Interviewer: The target is an EKC/KEOPS complex subunit from Pezizomycotina, possibly a single domain of it: MADSDFPHSLVLNVPLPTPRLAAILARSLSVDKELSPFVQRSFSVAPDAAEVLVINYKASTARMLRVAVNGCMESLNLVLEVCQELDQDALEESIEL

The starting binder is a nanobody: DVQLVESGGGLVQPGGSLRLSCAASGFTFSDYVMGWFRQAPGKEREFIGAINRNGLITWYAYSEKGRFTISRDNSKNTLYLQMNSLRPEDTAVYYCAATRSQLLLTKDADYWGQGTLVTVSS

Modelled complex:
């Protein structure tokens, strides 16, 4: 896929309590949602920091990028709050990893 | 009075490194999303990256992937930008920015610093 079709991009770095949780979230979030034809996203674990979730966004317009990233931030805040309230092992098990 | 004061700019050779600081005062630092922008001569101010209120989440313009790292120390009311592998095209005035909004991505920040000049030249 050509980056010229999606010239607006952003990379988020989200450190998590454990490397296992980062890997679980990277897998589960990758399959979770329908994507707009104007936005692409990918999830991975940072190659030099296994506890860091990396989220790459690309969008056809700046407005679409902003809308997508705002939604992502709201979801991340909720996930991080749940992680603090629940045992991390239990959360990892319920996601089936 | 709100102040954002950048420091650490200067002349550096290509491939070199610099660390910029932004000292904040006049507001509750930990309530603000903080970020860095830069403006090269004859160009519009462009977004580099930002960091959320508690410092856990950072985001960057893709073009800066892997070379720049943003951090903050809320106990010192200070924002940092570590710049590595500097290139002549990184020559610009670098600005610190603050917003109460959840996301800083465009030039819609509430407060701006005066800027610090970074020159990358052999």

How does it sit?

Designer: All the structures and binding outcomes here are computed, not measured. Numbering is sequential along each chain, with no antibody scheme.

The binder spans a strand and a helix. Its T58 and Y60 form backbone hydrogen bonds with target strand residues N13 and V11, while its framework residues F47 and Y62 rest against that stretch. In CDR2, I57 and W59 reach hydrophobic side chains on both strand and helix. CDR3 meets the helix through Q102, L103 and L105.

Interviewer: What happens with the first change, Q102→P?

Designer: Q102 hydrogen-bonds to the backbone of target N70 and lies against M73. The variant scores below the starting design, which remains our reference, the best design so far. No reliable pose emerges, though proline cannot donate that hydrogen bond and may constrain the loop.

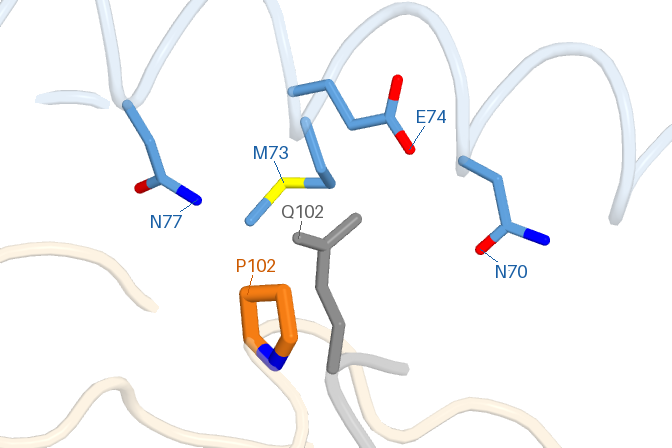
Q102→P beside target N70, M73, E74 and N77, with the old side chain gray, the new one orange and target residues blue. In every panel, a dashed line is a polar contact in that particular model; a bond that most other predictions lack is treated as absent in the text.

Interviewer: And L56→D?

Designer: L56, in CDR2, only grazes target N13, V14 and P15. Predicted binding is greatly reduced, and the binder cannot be placed with confidence. Such light contacts do not explain the size of the loss, but a charge near nonpolar surface may be costly.

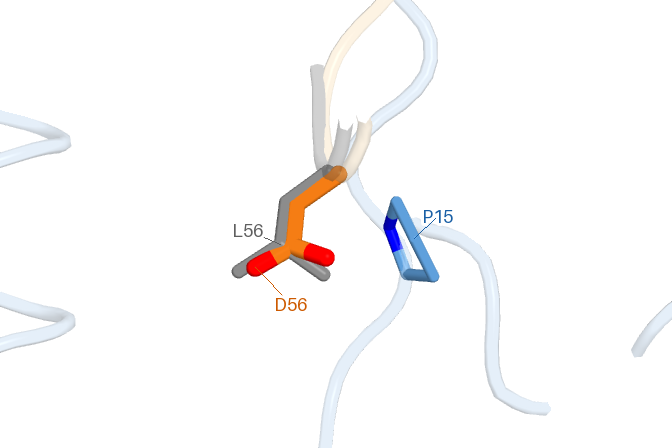
L56→D near target P15, with the variant laid onto the earlier pose.

Interviewer: What about I57→L together with T58→S?

Designer: I57 contacts target V14, M73, L76 and L80, and T58 pairs with the backbone of N13. This step scores far above the reference and replaces it.

The pose shifts. L57 trades target V14 for N77, and S58 only skims the strand. Binder N52 gains a hydrogen bond to target N77, and binder L56 settles against E81 and Q84. Meanwhile, binder F47 and W59 leave target L10, and Y60 loses its backbone bond to V11. Leucine branches farther from the backbone than isoleucine, which may let CDR2 fit the helix better, but neither change can take the credit alone.

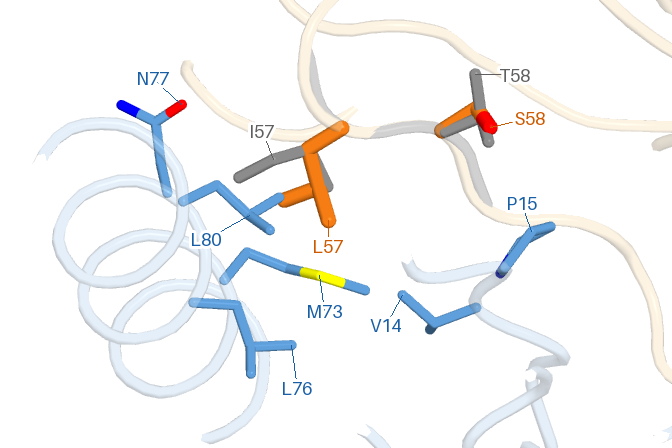
I57→L and T58→S near target V14, M73, L76, N77 and L80, with the old binder laid onto the new pose.

Interviewer: From there, how do N54→Y and L103→T fare?

Designer: N54 hydrogen-bonds to target E81, and L103 covers target V69, N70 and M73. Predicted binding is reduced. Y54 hardly reaches E81, while T103 keeps only N70, adding a backbone hydrogen bond to it. Either the lost bond to E81 or the lost hydrophobic cover could be responsible.

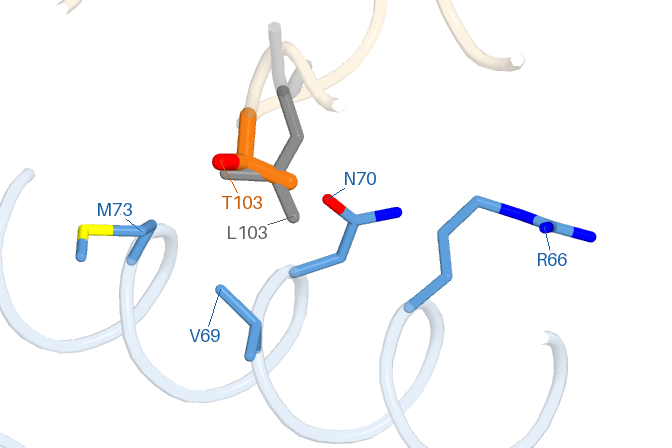
L103→T beside target R66, V69, N70 and M73.

Interviewer: What does L57→Y do?

Designer: L57 sits among target M73, L76, N77 and L80. Tyrosine scores below it. Y57 contacts the last three and hydrogen-bonds to the M73 backbone. Elsewhere, binder L103 loses M73, and binder L105 exchanges target L12 for R66. The larger ring may fit only at the expense of CDR3 packing.

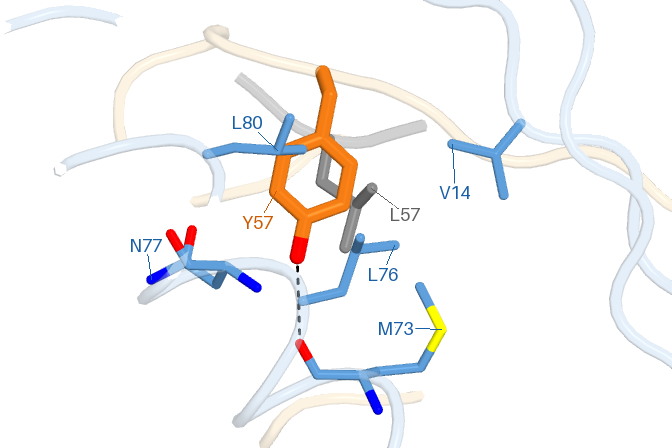
L57→Y among target V14, M73, L76, N77 and L80.

Interviewer: And L103→W with L105→W?

Designer: L103 touches target V69, N70 and M73, while L105 touches target L10 and L12. Predicted binding is essentially unchanged, so the leucines stay. W103 spreads over N70, M73, E74 and N77, and W105 over L10, L65, R66 and V69. Both hydrogen-bond to N70. The broader contact may be offset by losing L12 or by accommodating two bulky rings.

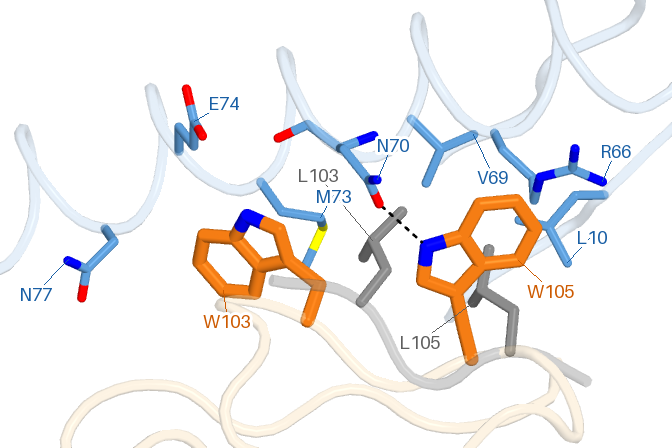
L103→W and L105→W with target L10, R66, V69, N70, M73, E74 and N77.

Interviewer: What about L103→F alone?

Designer: Again, the leucine covers target V69, N70 and M73. The variant scores about level with the reference and is not kept. F103 holds those contacts and reaches target L12, but binder L105 loses L12. One residue seems simply to take over part of the other's job.

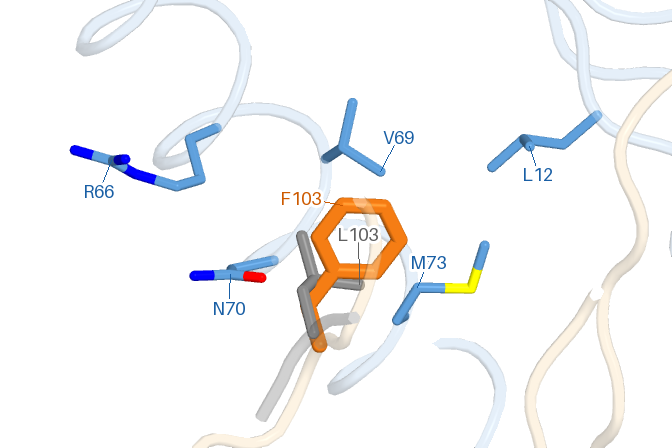
L103→F beside target L12, V69, N70 and M73.

Interviewer: How do W59→Q and L103→M compare?

Designer: W59 bridges target L12 and M73, and L103 lies on target V69, N70 and M73. The pair scores far below the reference. Q59 makes only glancing contact, and M103 retains just N70, with a backbone hydrogen bond. Binder Q102 gains a hydrogen bond to target N77, while binder L56 loses E81. Uncovering the hydrophobic patch around M73 is a likely cause, and both changes may contribute.

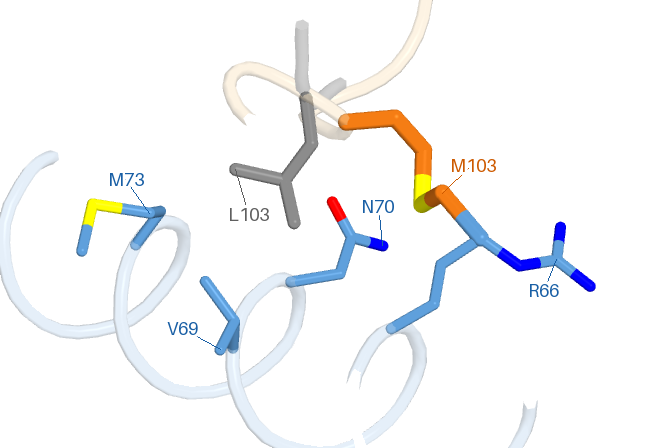
L103→M beside target R66, V69, N70 and M73.

Interviewer: And N54→H with W59→L?

Designer: N54 supplies the hydrogen bond to target E81, and W59 the bridge between target L12 and M73. Predicted binding is sharply reduced. With no dependable pose, I can only suggest that disturbing both CDR2 contacts unseats the loop.

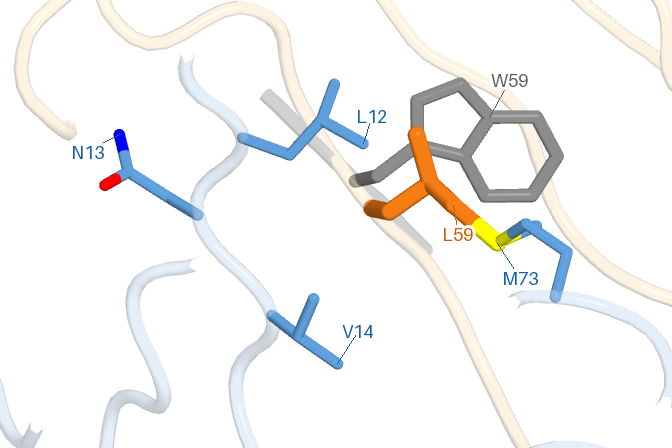
W59→L near target L12, N13, V14 and M73.

Interviewer: What comes of N54→D with L57→I?

Designer: N54 bonds to target E81, and L57 meets target M73, L76, N77 and L80. This step scores below the reference. D54 puts a negative charge close to the negative E81, and I57 regains V14 but gives up M73 and N77. Repulsion and a poorer fit to the helix are both plausible.

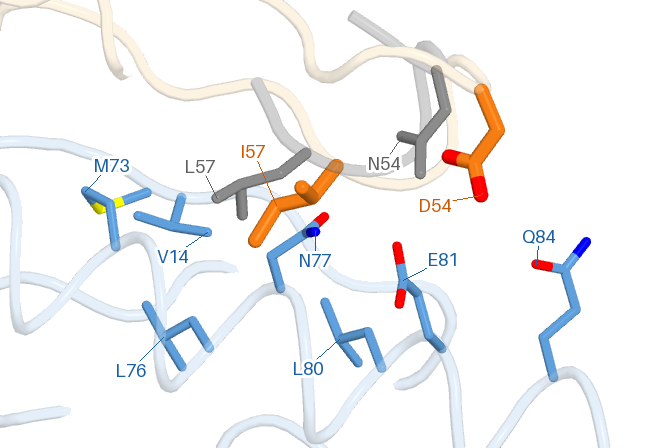
L57→I and N54→D near target V14, M73, N77, L80 and E81.

Interviewer: And L57→V with Q102→R?

Designer: L57 nestles against target M73, L76, N77 and L80, while Q102 now touches and hydrogen-bonds to target E74. Predicted binding is reduced. V57 reaches only N77 and L80, and R102 lies against N70 and E74 without that bond. Valine is probably too short, though its effect cannot be separated from the arginine's.

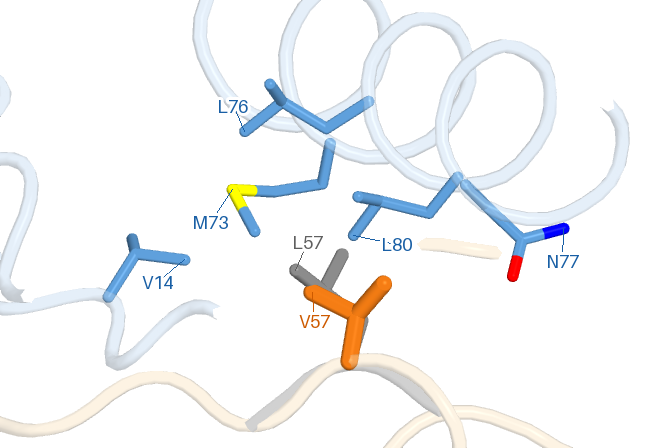
L57→V among target V14, M73, L76, N77 and L80.

Interviewer: What happens when W59→L comes with L105→I?

Designer: W59 contacts target L12 and M73, and L105 contacts target L10 and L12. The result scores far below the reference. L59 still touches both partners, while I105 trades L12 for V69. Binder T106 gains target R66, and binder L56 loses E81. These contacts do not readily explain so large a drop. Every variant lacking W59 fares much worse, suggesting that its broad ring matters, but each also carries another change.

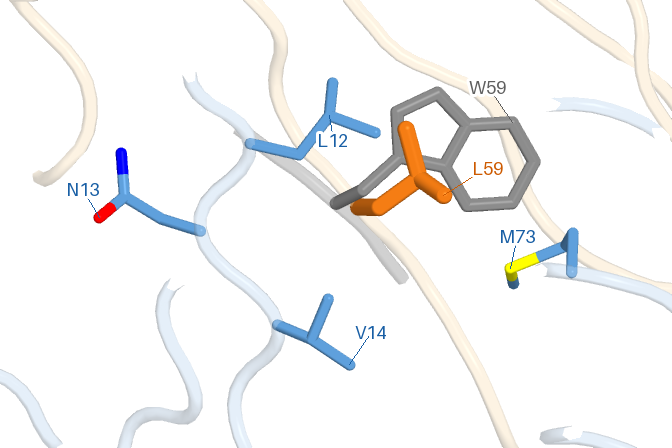
W59→L beside target L12, N13, V14 and M73.

Interviewer: What about K107→D?

Designer: K107, in CDR3, has no consistent contact with the target. Predicted binding is improved, and this variant becomes the reference. D107 has no consistent contact either, so the contacts offer no explanation. Replacing a positive charge with a negative one might suit a loop that approaches target R66, or it might affect the loop's shape.

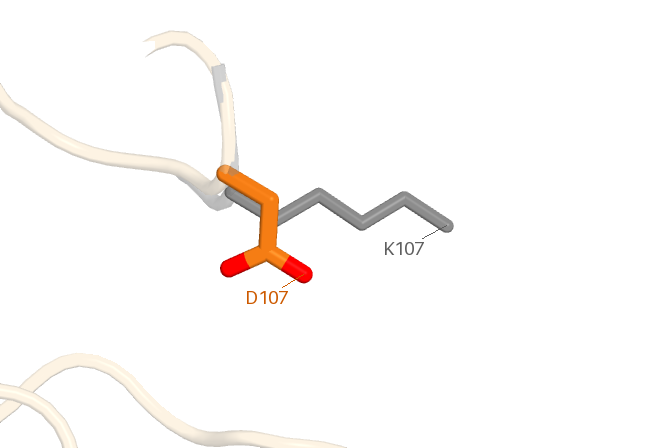
K107→D, with no target residue close enough to be drawn.

Interviewer: From that reference, how do S101→A and D108→E fare?

Designer: S101 makes no lasting target contact, and D108 forms a salt bridge with target R66. Predicted binding is about unchanged, and neither change is carried forward. A101 remains uninvolved, while E108 keeps the bridge and also rests against R66. Either acidic side chain appears to serve.

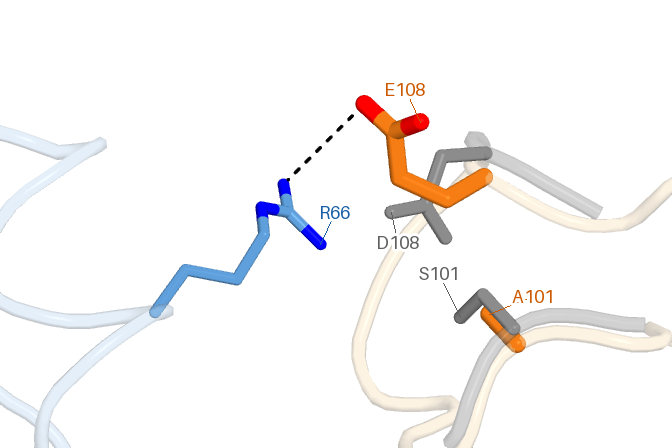
D108→E and S101→A with target R66.

Interviewer: And L56→H?

Designer: In this reference, L56 lies against target L80, E81 and Q84. Histidine scores far below leucine. H56 merely brushes target N13, P15, L80 and Q84. Its flat, more polar ring probably makes a poor substitute against L80 and the nonpolar stems of E81 and Q84.

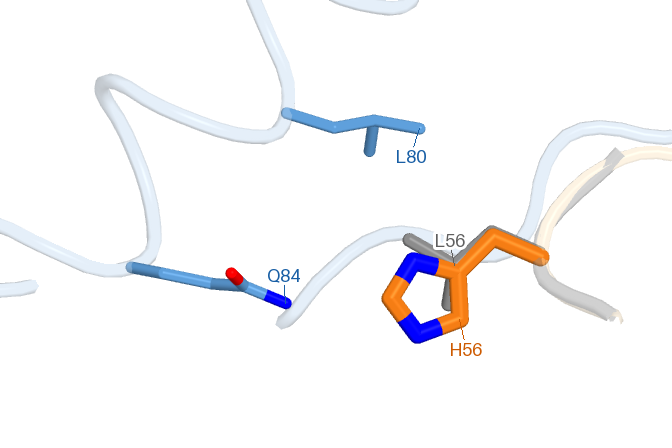
L56→H near target L80 and Q84, with the old binder laid onto the new pose.

Interviewer: What does Q102→K do?

Designer: Q102 leans on target E74 and hydrogen-bonds to it. With lysine, predicted binding is reduced, even though K102 keeps the contact and forms a salt bridge with E74. The bridge may not repay the cost of stripping water from the two charges.

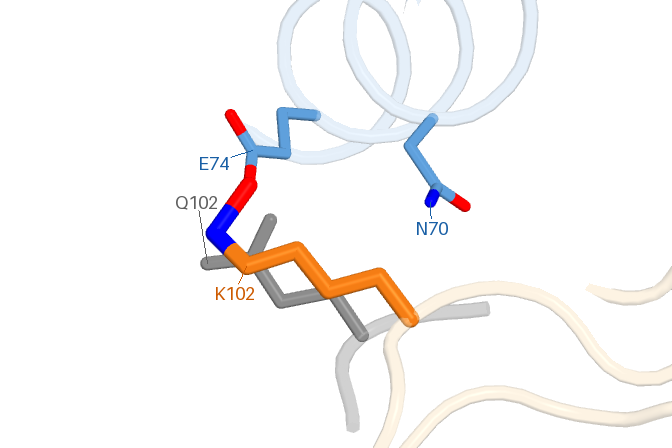
Q102→K beside target N70 and E74.

Interviewer: And L56→S with L103→Q?

Designer: L56 covers target L80, E81 and Q84, and L103 covers target V69, N70 and M73. The pair scores below the reference. S56 scarcely meets L80 and Q84, Q103 only grazes N70, and binder N54 loses its hydrogen bond to E81. Polar replacements seem to loosen the packing at both sites, in unknown proportions.

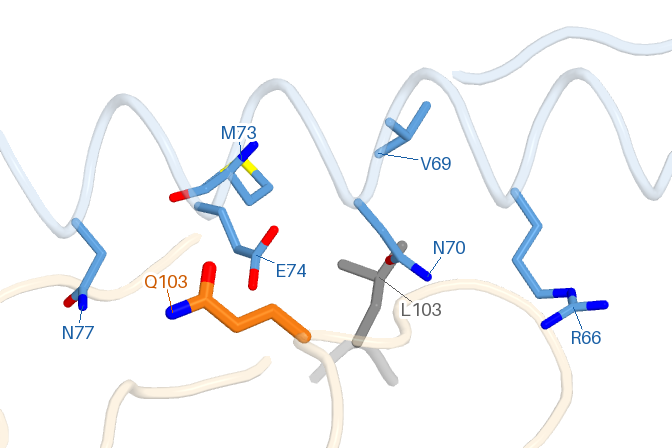
L103→Q near target R66, V69, N70 and M73.

Interviewer: Which design is best overall?

Designer: The one carrying I57→L, T58→S and K107→D: DVQLVESGGGLVQPGGSLRLSCAASGFTFSDYVMGWFRQAPGKEREFIGAINRNGLLSWYAYSEKGRFTISRDNSKNTLYLQMNSLRPEDTAVYYCAATRSQLLLTDDADYWGQGTLVTVSS

It scores far above the start, and its interface is predicted with confidence. Alongside the loop contacts, its framework pairs with the target strand in a shifted register, with backbone hydrogen bonds from binder Y60 to target N13 and from binder Y62 to target V11.

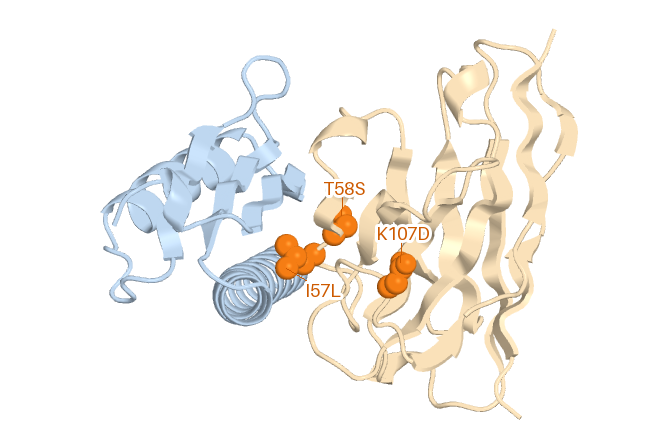
The whole final complex, with the target pale blue, the binder pale orange and side chains that differ from the start as orange spheres.

Interviewer: So what does this target want from a binder?

Designer: The predictions favor hydrophobic cover along the target helix, from V69 through M73 to L80, and over L10 and L12 on the neighboring strand. In the binder, that means leucines at 56 and 57 and probably tryptophan at 59. Leucines suffice at 103 and 105, where the aromatic replacements bring no gain.

Around that core, they favor neutral hydrogen-bonding side chains, with binder N52, N54 and Q102 facing target N77, E81 and E74 respectively. They also favor an acidic residue at 108 for target R66, and aspartate over lysine at 107. The roles of binder N52, Y60 and Y62 rest on modelled contacts alone.

They disfavor polar or charged residues at 56, tyrosine at 57, and proline or lysine at 102. Paired changes also caution against isoleucine or valine at 57, polar residues at 103, replacing W59, and placing a negative charge at 54 beside target E81.